# Changing a minibinder against bacterial spermidine acetyltransferase

Target, spermidine acetyltransferase: MTIALREINRDNWRECIRLQVAPEQEHFVASNVYSLAQAKAQPECVPLAVYANAQMVGFVMYALDADEHKYWIYRLMIAAPFQGQGYGRAAMQEVLELLRDKPDCLEVVISYETDNTAAARLYASVGFCATGEIIDGEVVARLRLTP

Starting minibinder: SEEEEKEKLEEELQAKLEKIADKVLTDPPKSQKQFRKAFLKFEKDAKKVIEGYADKLESDDIKEVMINAFVDVYKRKAQ

Modelled complex:
Amino acid sequence: MTIALREINRDNWRECIRLQVAPEQEHFVASNVYSLAQAKAQPECVPLAVYANAQMVGFVMYALDADEHKYWIYRLMIAAPFQGQGYGRAAMQEVLELLRDKPDCLEVVISYETDNTAAARLYASVGFCATGEIIDGEVVARLRLTP
Amino acid sequence: SEEEEKEKLEEELQAKLEKIADKVLTDPPKSQKQFRKAFLKFEKDAKKVIEGYADKLESDDIKEVMINAFVDVYKRKAQ
Repeated sequence: MTIALREINRDNWRECIRLQVAPEQEHFVASNVYSLAQAKAQPECVPLAVYANAQMVGFVMYALDADEHKYWIYRLMIAAPFQGQGYGRAAMQEVLELLRDKPDCLEVVISYETDNTAAARLYASVGFCATGEIIDGEVVARLRLTP
Repeated sequence: SEEEEKEKLEEELQAKLEKIADKVLTDPPKSQKQFRKAFLKFEKDAKKVIEGYADKLESDDIKEVMINAFVDVYKRKAQ
């Protein structure tokens, strides 16, 4: 089983917008419709589909944030039928490897709702550390990418 | 033709949705975080208009028109 990140394009964007988390998770994660609108409006956003082999299972979006001038992961979701199989952790590891290859990326930033304990555990497990910063009610965590 | 009728329906829908987007987006638009809040309100306010097209256009085509309408208004106000 191989996790790959692929461009969103004419051939796969409709499949991407059909991906949904479980109904009880919807308040933690922006829809893919919204995220693709954001990427279309904000060219610094890099939207990517998460594939397990030939199957689209999720979505991730990163950006060089214009205000902070640091790379942020703005979105990570795995569609409900594909959850519980380690795909979220593997997708995070893939996007971090991609960002490690960027010469101007020394740190990655992420945020999550204070009550989203599953996200907190996932991000800590791949090396993000909560900093005590709160932005718009969300916990901010950072990961240094050392040479 | 069927393609011409679809294009006309999409243009009609986009015009209606742009009016809704105009009401929810500030002028000029603020940061990316306010973009999310405005988009969510846009989706909520657009619900009845979209229901009027549900039997005439495919759901994915409606979503594409929604994205284009919101983004076009956003970009116009950001200029």

All structures and changes in binding described here were predicted by computation, not observed in experiments.

## 1. E43P

The starting design served as the first reference. E43P changed a glutamate in binder helix 2 that only grazed target V33. The mutant ranked far lower and could not be placed on the target with confidence. Proline lacks a backbone amide hydrogen, so it probably disrupted the helix.

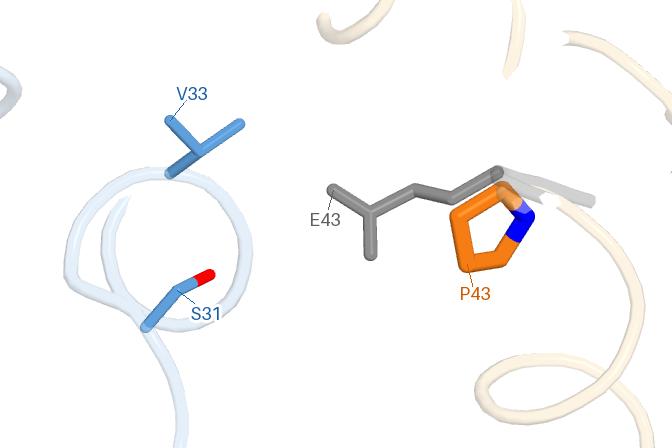
E43P laid onto the reference pose near target S31 and V33, with the old side chain gray, the new one orange and target residues blue. These views use one predicted model apiece and draw its polar contacts as dashes; the text follows the consensus of the predictions, so the two can differ.

## 2. R36F

R36F replaced a helix 2 arginine that lay against target A30 and Y34. The change was predicted to weaken binding greatly, and no reliable pose emerged. Phenylalanine offers bulk but no polar tip, which this position may have needed.

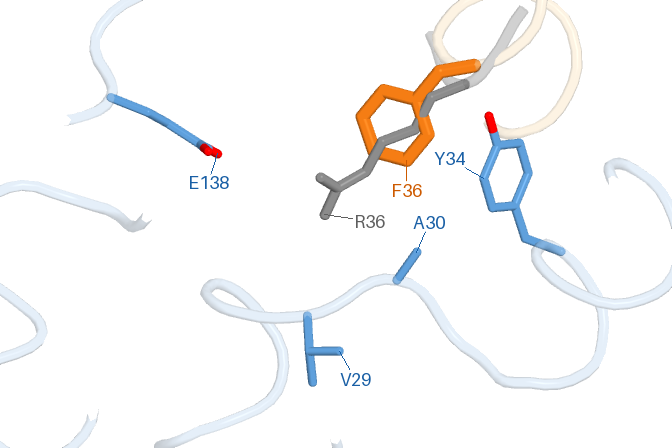
R36F beside target V29, A30, Y34 and E138.

## 3. K33Y

Binder K33, in helix 2, rested on target D136 and formed a salt bridge with it. K33Y underperformed in silico. Tyrosine still touched D136, while binder R36 left target A30 and paired with target E138, and binder K63 reached target V33. These gains apparently did not repay the loss of the original charge pair.

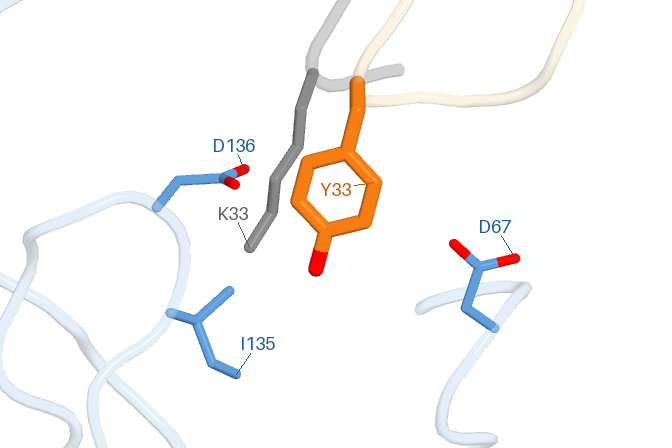
K33Y beside target D67, I135 and D136.

## 4. K63R

K63R exchanged one positive residue for another in helix 3, where the lysine leaned on target I17. It ranked far below the reference. Arginine kept I17 and added target V33, so the contacts did not explain the drop.

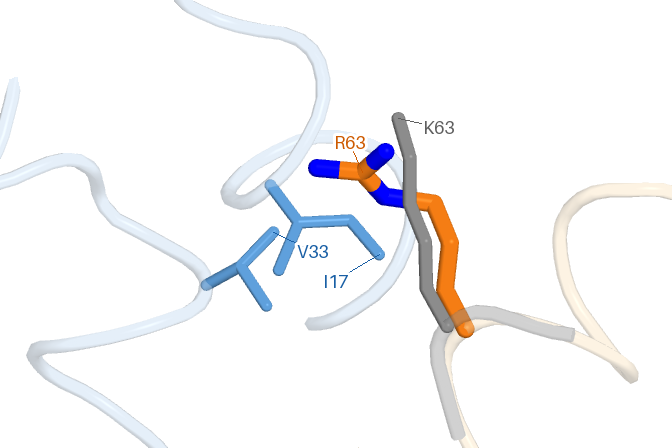
K63R with target I17 and V33.

## 5. F35S

F35S replaced a helix 2 ring nestled against target Y34, Q38 and A41. Binding was predicted to weaken. Serine only brushed Y34, and binder F39 lost target A37, although binder K33 gained a salt bridge to target E113. A small polar side chain probably left uncovered the surface that the ring had buried.

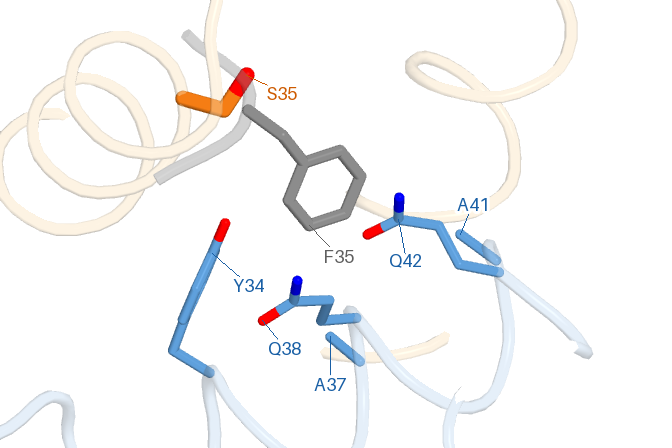
F35S among target Y34, A37, Q38, A41 and Q42.

## 6. N68D

In helix 3, binder N68 made a hydrogen bond to target K40. The N68D mutant ranked lower, even though aspartate formed a salt bridge with the same lysine. A charged group costs more to remove from water than an amide, and the new pair may not have covered that cost.

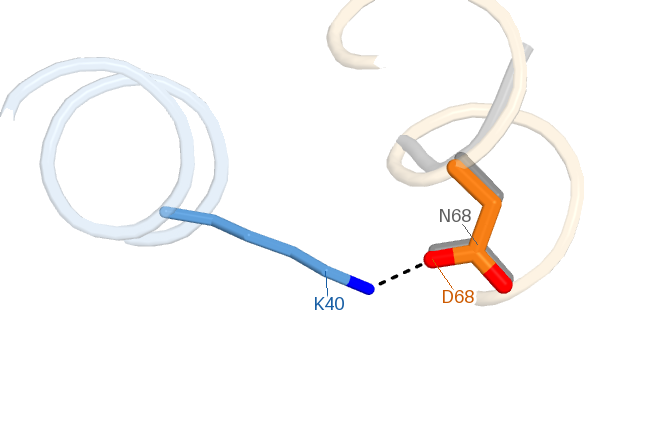
N68D facing target K40.

## 7. K75I

K75I altered a lysine near the end of helix 3 that lightly touched target K40 and A41. This mutant underperformed in silico. Isoleucine made no consistent target contact, and its branch close to the backbone may have suited the helix poorly.

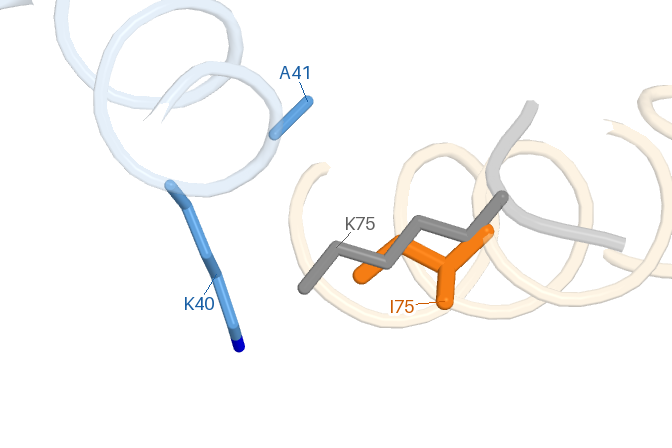
K75I near target K40 and A41.

## 8. Q32T+K33M+R36N

Q32T+K33M+R36N changed neighboring residues of helix 2. Binder Q32 had touched and hydrogen-bonded to target Y74, K33 had paired with target D136, and R36 had covered target A30 and Y34. The combination ranked far lower and gave no dependable pose. Disturbing several contacts at once was a likely cause, but no single change could be blamed.

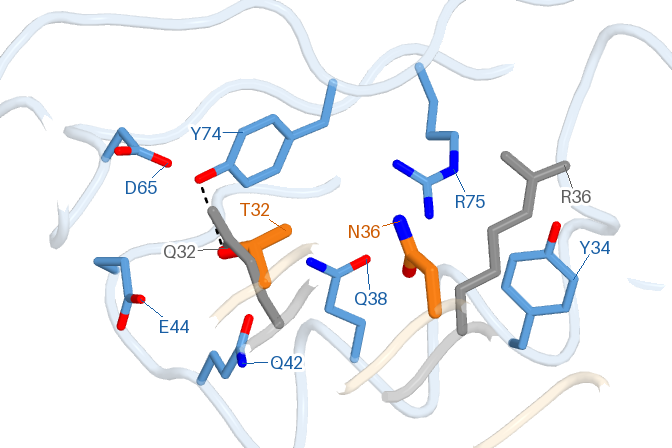
Q32T and R36N amid target residues including Y34, Q38, Q42 and Y74.

## 9. R36Q

R36Q put a neutral amide in place of the arginine that contacted target A30 and Y34. It was predicted to weaken binding. Glutamine held Y34 but lost A30, suggesting that it was too small to span both.

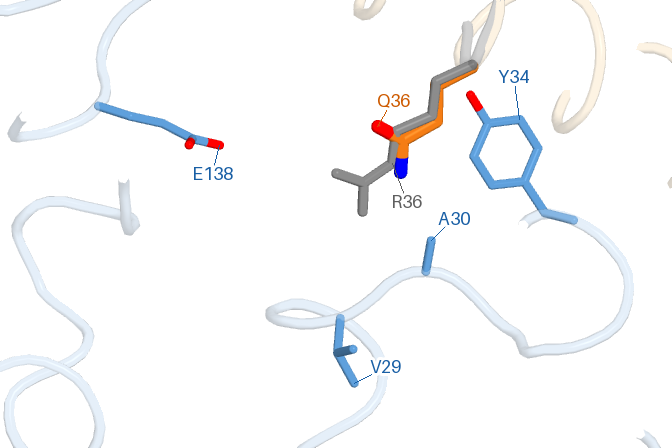
R36Q with target V29, A30, Y34 and E138.

## 10. K75L

K75L replaced the helix 3 lysine that skimmed target K40 and A41. The mutant outperformed the starting design in silico and became the reference. Leucine only grazed A41, so added packing was not an evident cause. Its strong preference for helices may explain why it fared differently from its isomer, isoleucine.

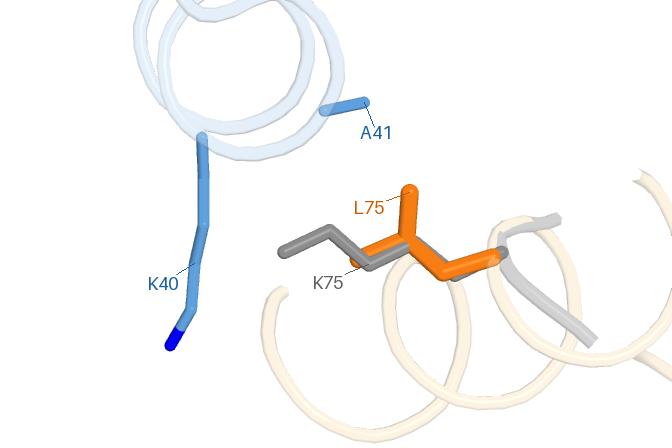
K75L near target K40 and A41.

## 11. E64Q

Binder E64, in helix 3, lay against target W13 and formed a salt bridge with target R14. E64Q ranked far below the K75L reference. Glutamine retained W13 but lost the bridge. For a side chain of this size, the negative charge probably helped to offset the cost of confining a polar group at the interface.

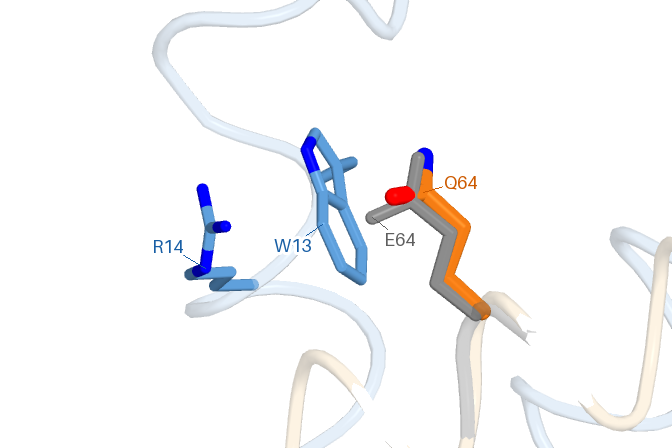
E64Q beside target W13 and R14.

## 12. D61E

D61E lengthened a helix 3 aspartate that also paired with target R14. Predicted binding weakened sharply. The salt bridge survived and binder K63 gained contact with target V33, leaving no clear explanation in the contacts.

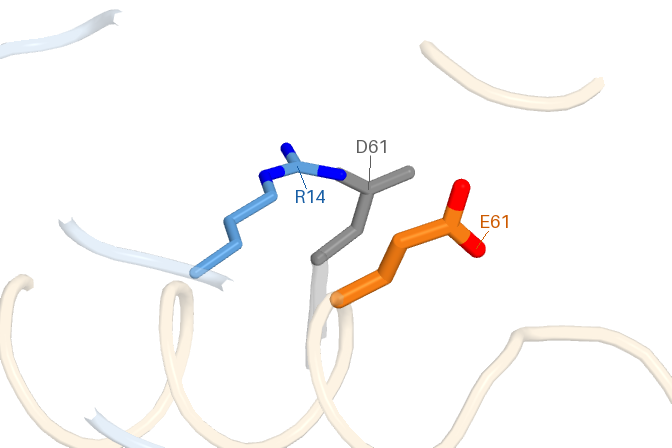
D61E facing target R14.

## 13. R36Y

R36Y placed tyrosine where the helix 2 arginine met target A30 and Y34. It ranked higher, and the reference now carried R36Y+K75L. Tyrosine preserved both contacts. Taken with the phenylalanine and glutamine mutants, this suggested a need for both reach and a polar tip, although no hydrogen bond from the hydroxyl to the target was identified.

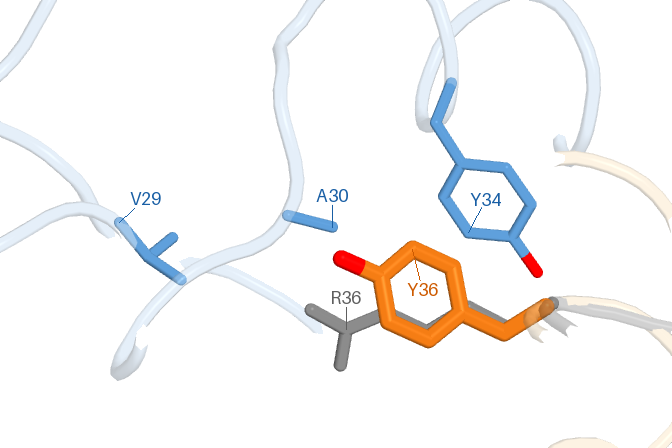
R36Y beside target V29, A30 and Y34.

## 14. Q32R+E64G+V71A

Q32R+E64G+V71A spanned helices 2 and 3. In the current reference, binder Q32 hydrogen-bonded to target Q38 and Q42, E64 rested on target W13, and V71 touched target A37, K40 and A41. The mutant outperformed the reference in silico, and all three changes were carried forward.

Binder R32 now lay against target W72 and Y74, G64 scarcely reached W13, and A71 kept K40 and A41. Binder I67 also gained target L36, and L75 settled onto target A41. Arginine often packs well against aromatic rings, and the smaller residues may have let helix 3 sit closer, but the combined result did not separate these effects.

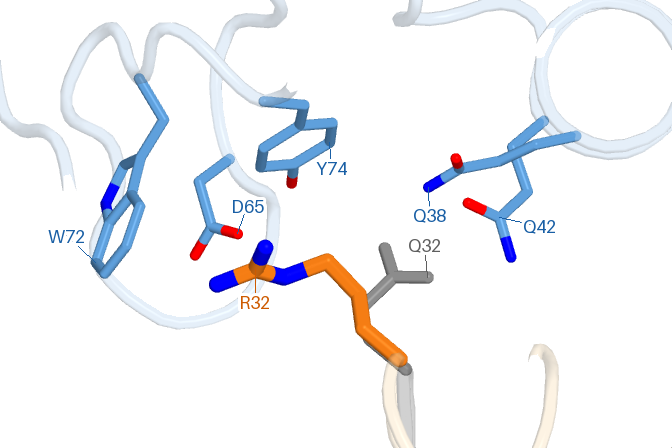
Q32R among target Q38, Q42, D65, W72 and Y74.

## 15. K33E+F39A+D61R

K33E+F39A+D61R reversed two charges and removed a ring. Binder K33 had touched target D136, F39 had covered target V33, Y34 and A37, and D61 had paired with target R14. The mutant ranked far lower, with no trustworthy pose. Charge repulsion and lost hydrophobic packing were both plausible causes.

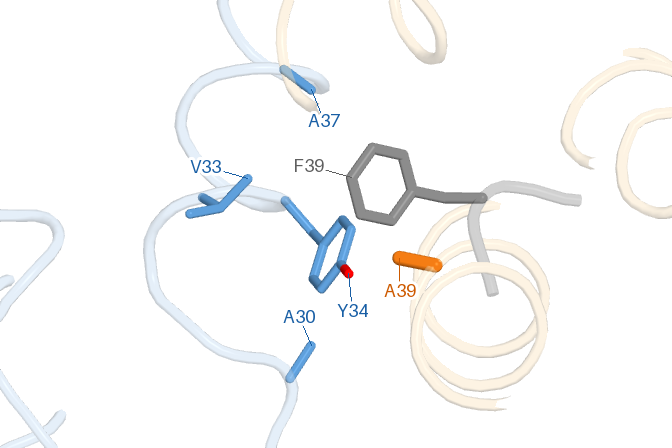
F39A with target A30, V33, Y34 and A37.

## 16. A71V

A71V restored the original valine where binder A71 contacted target K40 and A41. The reversion underperformed in silico, so alanine stayed. Valine regained target A37, but binder R32 lost target W72, I67 lost target L36, and L75 no longer packed against A41. This isolated a benefit of alanine in this background, probably because its small size let other residues approach the target.

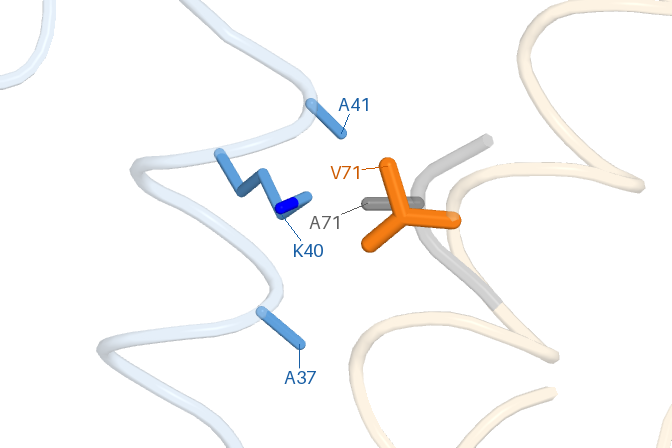
A71V beside target A37, K40 and A41.

## 17. F39V

F39V shortened the helix 2 side chain that lay across target V33, Y34 and A37. It was predicted to weaken binding severely, and the complex could not be modelled confidently. Valine is hydrophobic, but it was probably too small to replace the ring and less suited to the helix.

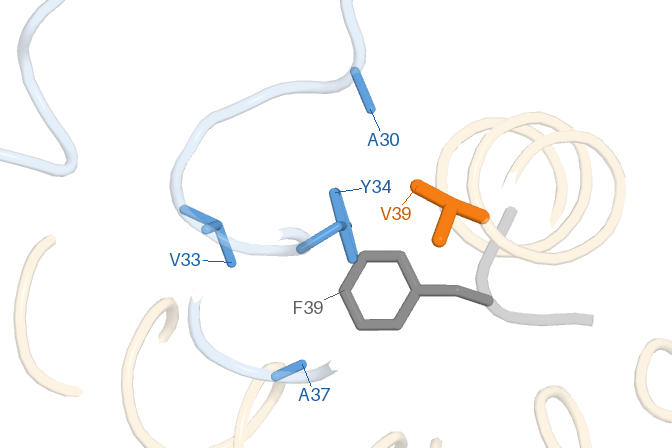
F39V with target A30, V33, Y34 and A37.

## The final design and the target's preferences

The best design was mutant 14, carrying Q32R+R36Y+E64G+V71A+K75L. It ranked far higher than the starting design, and its interface was predicted with confidence.

Final sequence: SEEEEKEKLEEELQAKLEKIADKVLTDPPKSRKQFYKAFLKFEKDAKKVIEGYADKLESDDIKGVMINAFADVYLRKAQ

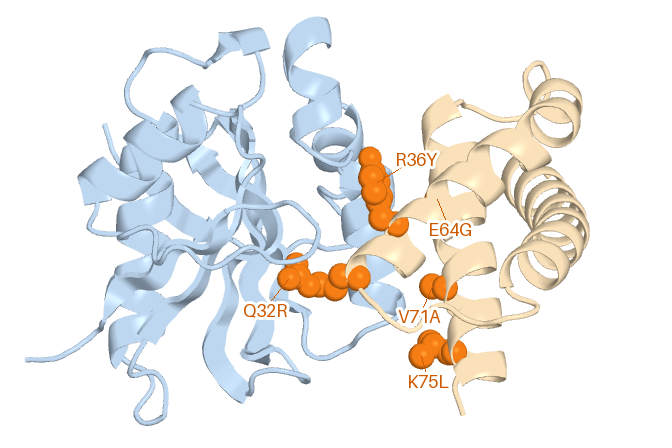
The final complex, with the target pale blue, the binder pale orange and side chains that differ from the start as orange spheres.

On binder helix 2, the predictions favored large aromatic residues: F35, Y36 and F39 together covered the target surface around V33, Y34 and A37, with position 36 apparently also needing a polar tip. Lysine was preferred to tyrosine at binder position 33, beside target D136. Binder R32 lay on target W72 and Y74, though it was never tested alone.

On helix 3, the favored design set D60 and D61 against target R18 and R14, K63 against target I17, and neutral N68 against target K40. Binder I67 supplied hydrophobic packing, although neither it nor D60 was varied. The predictions preferred a small alanine at binder position 71 and leucine at 75. Glycine at 64 was accepted only alongside other changes.

The predictions argued against proline within helix 2, smaller residues at binder positions 35 and 39, and isoleucine at 75. They also gave reason to distrust conservative-looking changes along the polar stretch of helix 3, where D61E, K63R, E64Q and N68D all ranked lower.